# A minibinder for a DJ-1 family protein from Muribaculaceae

Target sequence: MNTSYVFLADGFEEVEALTVVDVMRRAGMEVSTVSIADKLNVKGAHGVEVMADKLIAETDTTDAEWLIVPGGMPGATNLAACDALNDALQKHWLKQGKIASICASPAVVLAPLDIIRGQNATCYPSFKADLEKGGATYVDMRVVESGNLITSNGPSSAFVFAFAIVAASMGEDVASSVASGMLV

Starting binder sequence: MKIKKEGNKYTVIGKYKDKLGGEQNILMTLTKKSKDKFDFKLYYLNKKGEIAYEYNSAEGQPLENIEKGLKSNGYDEQAEAAKIIRKEDKKQ

Predicted structure:
């Protein structure tokens, strides 16, 4: 199983990003956090600072399992402005790679890249119009799976979003085992 | 597929073939909140038939929207159950 990458920008949603990392690592998946800036320290939208594992400038995603785009504001807008991330996402999508995105990011990051066109997707409710402008069909559920794309709608859905990612790569038995160990 | 109604709550036990080819037992609950509004929850069941974890949910939705969402996620048996329940609910 190849490495998955969770991309972090200043203003990232701490619950969304860290839940995904924690759950995927509990599942035995290789997960790296990637700062889109020139420094490893990244400050979340609610003031939690983390040290990312890598800088995006030093990260090769050619063989990635998942590219994961958390939400948060201004996190999502900062991610959308990162050309290196945009290039990685587009290349990954063109070769039918797996992408997961939550909260504002399906609409703010993925829609402008034409990744969600023709897909069923969800996002944070206030970004529904932007998601639809990107060509997606909005589905009001906590998690929406459309081919190689998994989207989710916000911080309270972070666990179901993470379990959906684990289930897609490792199967339901692994996802159930992780959930049991986390007392879900 | 089994559909059970208790008061304002429907419980549906059915199957889903996951992306790795494993067959899973799924419990869906649909709870009527008002005339055209349902909450739905979707749970995976472990080998003992117990709830392993909540996989998905939506709140305050028309059953038509829940049915479409279930189809979009590949839960065809559950979508058919939601359709059956929608038709039964309209009779009452």
């Amino acid at each position: 199983m190849n490495t998955s990458y969770v991309f972090l920008a200043d203003g990232f949603e701490e619950v969304e990003a860290l839940t995904v990392v924690d759950v995927m690592r509990r599942a035995g998946m290789e997960v790296s956090t990637v700062s889109i800036a020139d420094k490893l320290n990244v400050k979340g939208a609610h003031g939690v600072e983390v040290m990312a594992d890598k800088l995006i400038a030093e990260t090769d995603t050619t063989d990635a399992e998942w590219l994961i785009v958390p939400g948060g504001m201004p996190g999502a807008t900062n991610l959308a402005a990162c050309d290196a991330l945009n290039d990685a996402l587009q290349k990954h999508w063109l070769k039918q790679g797996k992408i997961a995105s939550i909260c504002a990011s399906p609409a703010v990051v993925l829609a402008p890249l034409d990744i969600i066109r023709g897909q069923n997707a969800t996002c944070y409710p206030s970004f529904k119009a932007d998601l639809e402008k990107g060509g997606a069909t909005y589905v009001d559920m906590r998690v929406v799976e459309s081919g190689n794309l998994i989207t989710s709608n916000g911080p309270s859905s972070a666990f179901v979003f993470a379990f959906a990612i684990v289930a897609a790569s490792m199967g339901e038995d692994v996802a159930s085992s992780v959930a049991s160990g986390m007392l879900v | 597929m089994k559909i059970k109604k208790e008061g304002n709550k429907y419980t549906v036990i059915g199957k889903y073939k996951d992306k790795l080819g494993g067959e899973q037992n799924i419990l869906m609950t649909l709870t009527k909140k008002s005339k055209d509004k349902f909450d739905f929850k979707l749970y995976y069941l472990n080998k003992k038939g117990e709830i392993a974890y909540e996989y998905n949910s939506a709140e305050g939705q028309p059953l038509e929207n829940i049915e479409k969402g279930l189809k979009s996620n590949g839960y065809d048996e559950q979508a058919e159950a939601a359709k059956i329940i929608r038709k039964e609910d309209k009779k009452q």

All structures and binding changes here are computed predictions, not measurements.

## Around the target's Met141 and Val143

Q: Binder Asn73 hydrogen-bonds to the backbone of target Glu145. Does Asn73 to Leu retain, exceed or fall short of the starting design's binding?

A: It retains about the same predicted binding, and the start remains the running best. Leucine trades the hydrogen bond for packing against target Val144, and the two may roughly offset each other.

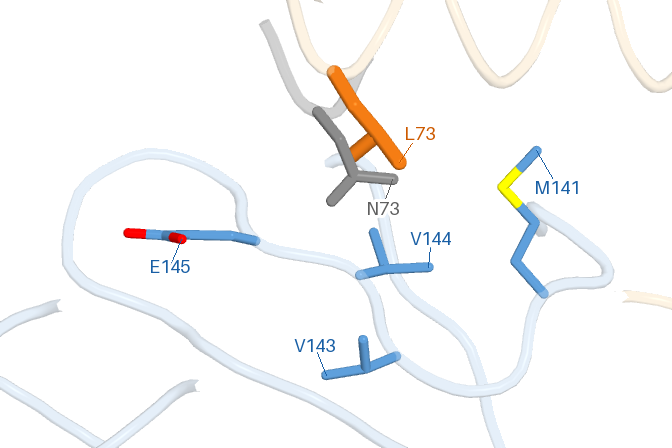
Asn73 to Leu, with the old side chain gray, the new one orange, and target Met141, Val143, Val144 and Glu145 blue. Only one of the repeated predictions is pictured each time, with dashes for its possible hydrogen bonds; the discussion ignores those that don't recur across predictions.

Q: Binder Asn56 rests against target Met141 and Val143 and hydrogen-bonds to the backbone of Arg142 and Val143. Does Asn56 to Leu strengthen binding?

A: No, predicted binding weakens. The variant cannot be placed reliably on the target, plausibly because leucine's side chain cannot make the amide's hydrogen bonds.

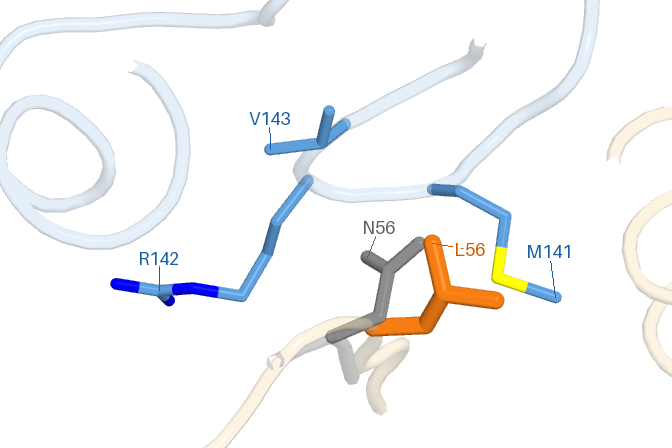
Asn56 to Leu beside target Met141, Arg142 and Val143.

Q: Binder Ala58 also touches target Met141. Should I prioritize Ala58 to Asn?

A: No, expected binding falls. No dependable model of the complex emerges, but a larger, polar group may fit poorly against the nonpolar methionine.

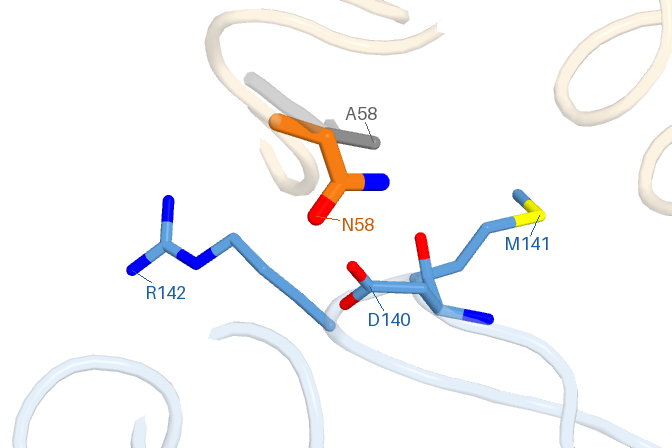
Ala58 to Asn, overlaid on the earlier design's pose, near target Asp140, Met141 and Arg142.

## Target Glu172 and Asn120

Q: Binder Asp18 lies against target Glu172, while binder Gly69 grazes target Val139 and Met141. How does Asp18 to Tyr with Gly69 to Val compare with the running best?

A: It falls short in predicted binding. Its placement is uncertain, and although added bulk may be the cause, neither substitution can be singled out.

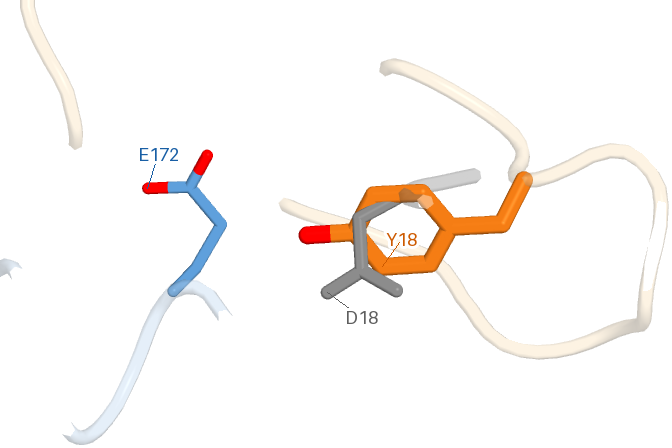
Asp18 to Tyr, overlaid on the earlier design's pose, near target Glu172.

Q: Binder Ile26, on the third strand, has no consistent contact with the target. Does Ile26 to Arg strengthen the binder's hold?

A: Yes, predicted binding rises greatly, and this becomes the running best. Arg26 forms a salt bridge with target Glu172, and binder Asn73 gains a hydrogen bond to the backbone of target Val143. The long, positive side chain probably helps by reaching a negative charge that isoleucine cannot engage.

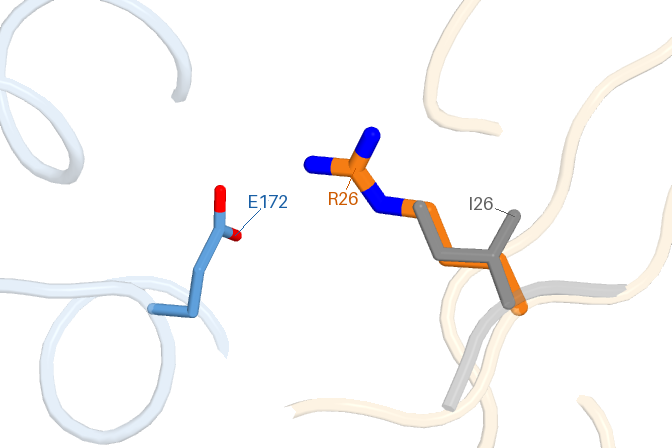
Ile26 to Arg beside target Glu172.

Q: Binder Ser72, in the helix, touches and hydrogen-bonds to target Asn120. Does Ser72 to Val deserve priority?

A: Not particularly; predicted binding is about unchanged, so the running best keeps serine. Valine loses the hydrogen bond but sits against target Asn120 and Val139, apparently an even trade.

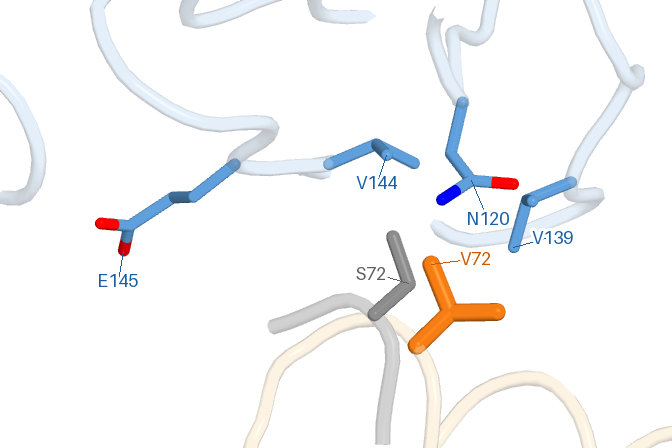
Ser72 to Val among target Asn120, Val139, Val144 and Glu145.

## The binder strand alongside target Arg142

Q: In the running best, binder Asn56 touches target Val143 and still bonds to the backbone of Arg142 and Val143. Does Asn56 to Asp match, exceed or fall short of that design?

A: It falls far short in predicted binding. Aspartate keeps backbone hydrogen bonds to both residues and touches target Met141 and Val143, so its contacts do not explain the drop. Burying a charge beside the backbone may be costly. Taken with the leucine trial, this suggests a need for a polar but neutral group.

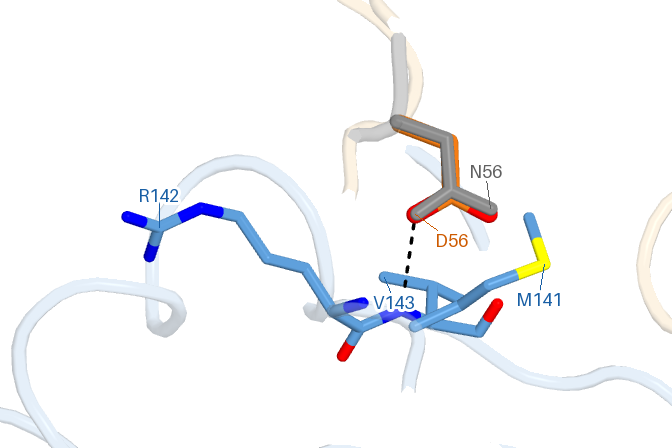
Asn56 to Asp beside target Met141, Arg142 and Val143.

Q: Binder Glu54 forms a salt bridge with target Arg142, and binder Leu70 leans on target Met141. Do Glu54 to Trp and Leu70 to Trp together strengthen binding?

A: No, modelled binding gets weaker. Trp54 lies against target Arg142 and Val160 without the salt bridge, while Trp70 still touches Met141. The lost charge pair or the bulk of either ring could be responsible.

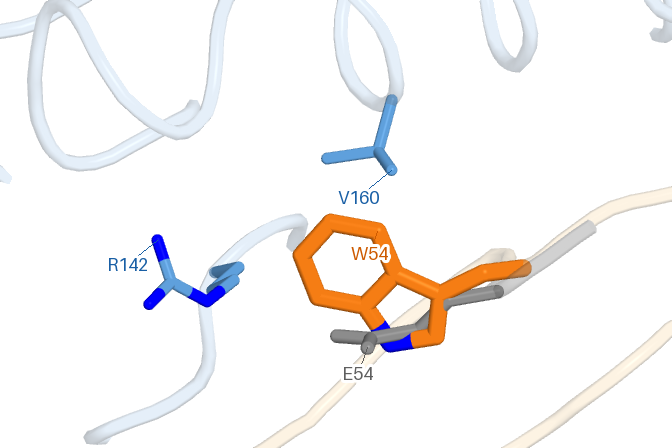
Glu54 to Trp beside target Arg142 and Val160.

Q: Binder Tyr55 packs against target Glu172 and hydrogen-bonds to it. Should I prioritize Tyr55 to Ala?

A: Yes, expected binding rises, and Ala55 joins Arg26 in the running best. Alanine only brushes target Val143 and Val160, while binder Asn56 regains contact with target Met141. Removing the ring may let the neighboring residues settle better, outweighing the lost hydrogen bond.

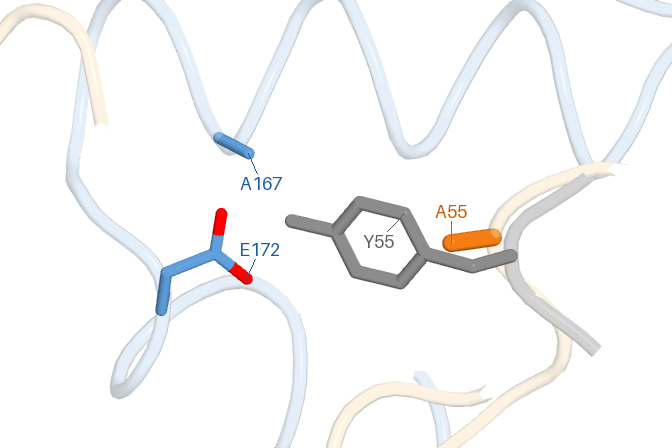
Tyr55 to Ala near target Ala167 and Glu172.

## The binder's sheet and helix

Q: Binder Phe40 rests on target Met141. Does Phe40 to Tyr retain, exceed or fall short of the running best's binding?

A: It is predicted to fall short. Tyrosine still meets Met141, so the contacts offer no clear cause. Its hydroxyl may be poorly accommodated in a nonpolar spot.

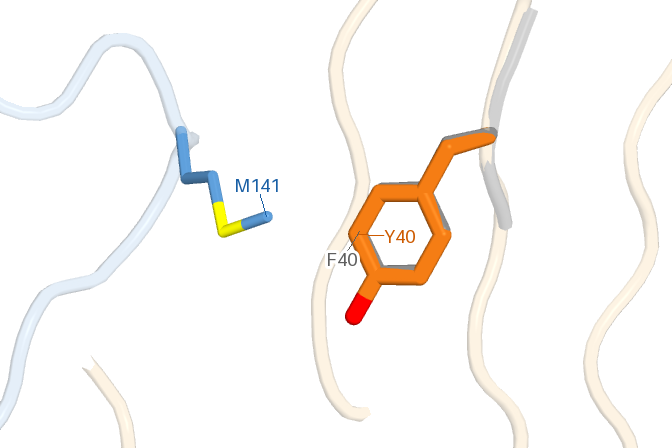
Phe40 to Tyr beside target Met141.

Q: Binder Tyr44 touches target Glu172, and binder Ser72 touches target Asn120. Does Tyr44 to Lys with Ser72 to Val tighten the binder's hold?

A: Yes, predicted binding strengthens, and both substitutions enter the running best. Lys44 keeps the Glu172 contact and adds a salt bridge with target Asp173, while Val72 stays against Asn120. Valine alone makes little difference in the earlier trial, which hints that replacing the ring at position 44 matters. The surrounding design differs, however, so the gain belongs to the pair.

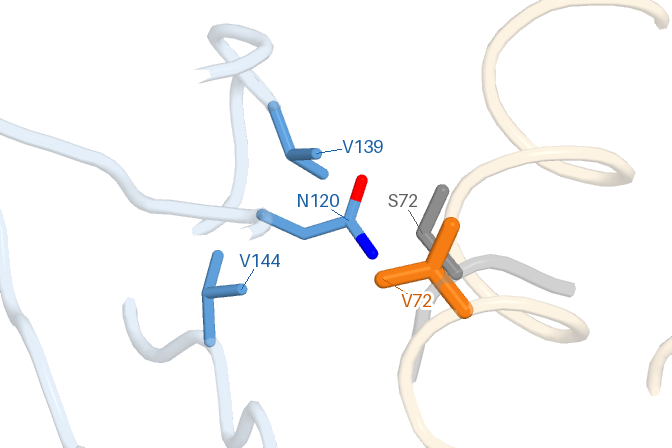
Ser72 to Val near target Asn120, Val139 and Val144.

Q: Binder Ala55 lightly contacts target Val143 and Val160, and binder Val72 lies against target Asn120. Is Ala55 to Leu with Val72 to Asn worth prioritizing?

A: No, expected binding falls. Leu55 only skims target Val160 and Glu172. Asn72 touches target Asn120 and Val139, and its backbone hydrogen-bonds to Asn120. Renewed bulk at position 55 would fit the tyrosine result, but this trial cannot separate the substitutions.

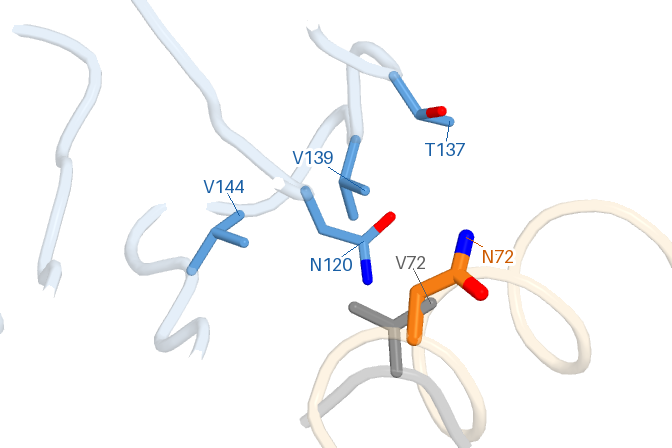
Val72 to Asn among target Asn120, Thr137, Val139 and Val144.

Q: Binder Glu54 pairs with the charge of target Arg142 and touches target Val160. How does Glu54 to Ile compare with the running best?

A: Its computed binding falls short. Isoleucine loses the salt bridge and hardly reaches Val160. Tryptophan also removes that bridge, which supports a preference for a negative charge here.

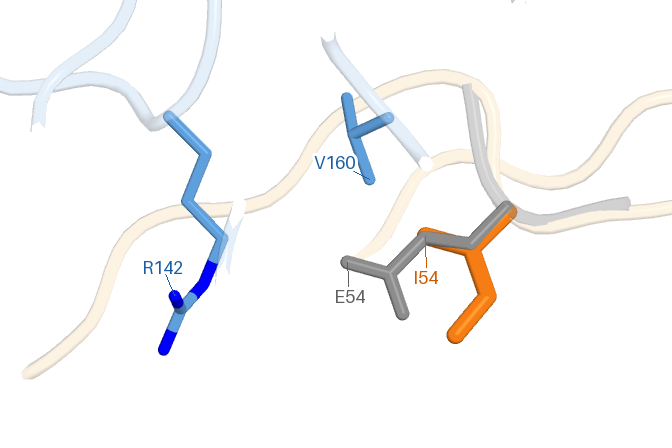
Glu54 to Ile beside target Arg142 and Val160.

Q: Binder Lys44 lies along target Glu172 and forms a salt bridge with target Asp173. Does Lys44 to Leu strengthen binding?

A: No, predicted binding stays roughly where it is, and the running best keeps lysine. Leucine preserves the Glu172 contact without the bridge. Binder Asp18 gains a hydrogen bond to the backbone of Glu172, and binder Gln24 gains one to Asp173. The bridge seems dispensable, perhaps because these bonds compensate.

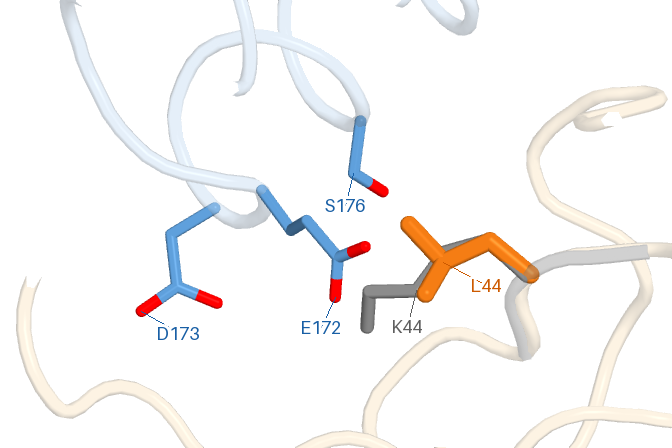
Lys44 to Leu near target Glu172, Asp173 and Ser176.

Q: Binder Phe40 still sits against target Met141. With Lys44 and Val72 present, should I prioritize Phe40 to Tyr?

A: No, predicted binding falls again. Tyrosine keeps the Met141 contact, but binder Leu70 loses its own. The same outcome in two backgrounds suggests that the hydroxyl suits this patch poorly.

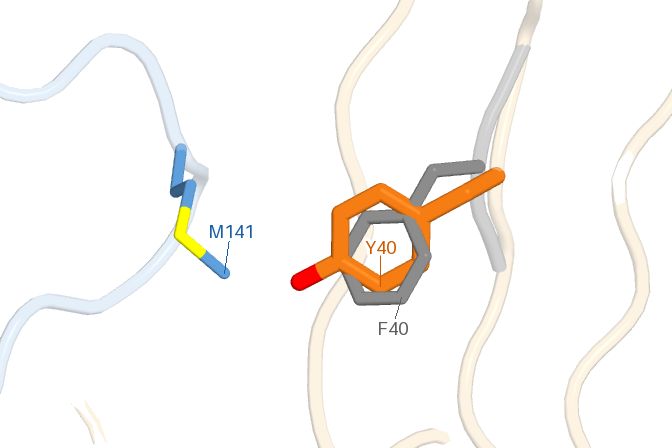
Phe40 to Tyr next to target Met141.

## The whole interface

The overall best design carries Ile26 to Arg, Tyr44 to Lys, Tyr55 to Ala and Ser72 to Val. It is predicted to bind far better than the start, and its interface is modelled with confidence.

Final binder sequence: MKIKKEGNKYTVIGKYKDKLGGEQNRLMTLTKKSKDKFDFKLYKLNKKGEIAYEANSAEGQPLENIEKGLKVNGYDEQAEAAKIIRKEDKKQ

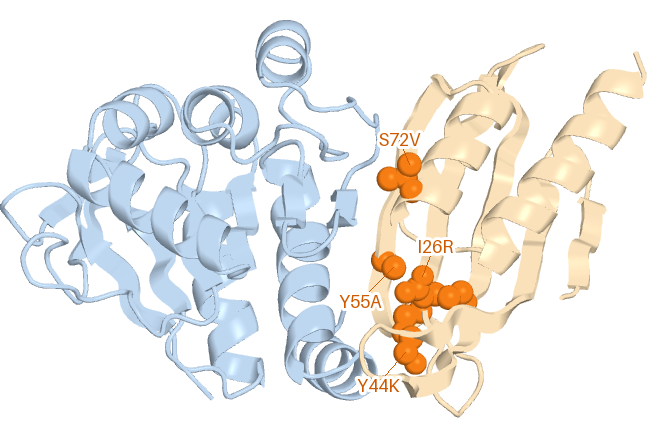
The final complex, with the target pale blue, the binder pale orange and side chains that differ from the start as orange spheres.

The predictions favor complementary charges at two binder positions: Arg26 opposite target Glu172, and Glu54 opposite target Arg142. They also favor the neutral amide of binder Asn56 against the backbone of target Arg142 and Val143, and nonpolar binder residues (Phe40, Ala58 and probably Leu70) around target Met141. Binder Ser57 pairs backbone to backbone with target Arg142, and binder Tyr53 lies against target Phe163, Ala175, Ser176 and Ala179, although no trial tests either position.

Elsewhere on the binder, the predictions favor a small side chain at position 55. They tolerate lysine or leucine at 44, serine or valine at 72, and asparagine or leucine at 73. They argue against aspartate or leucine at 56, tyrosine at 40 or 55, asparagine at 58, and replacing the acid at 54 with a nonpolar group.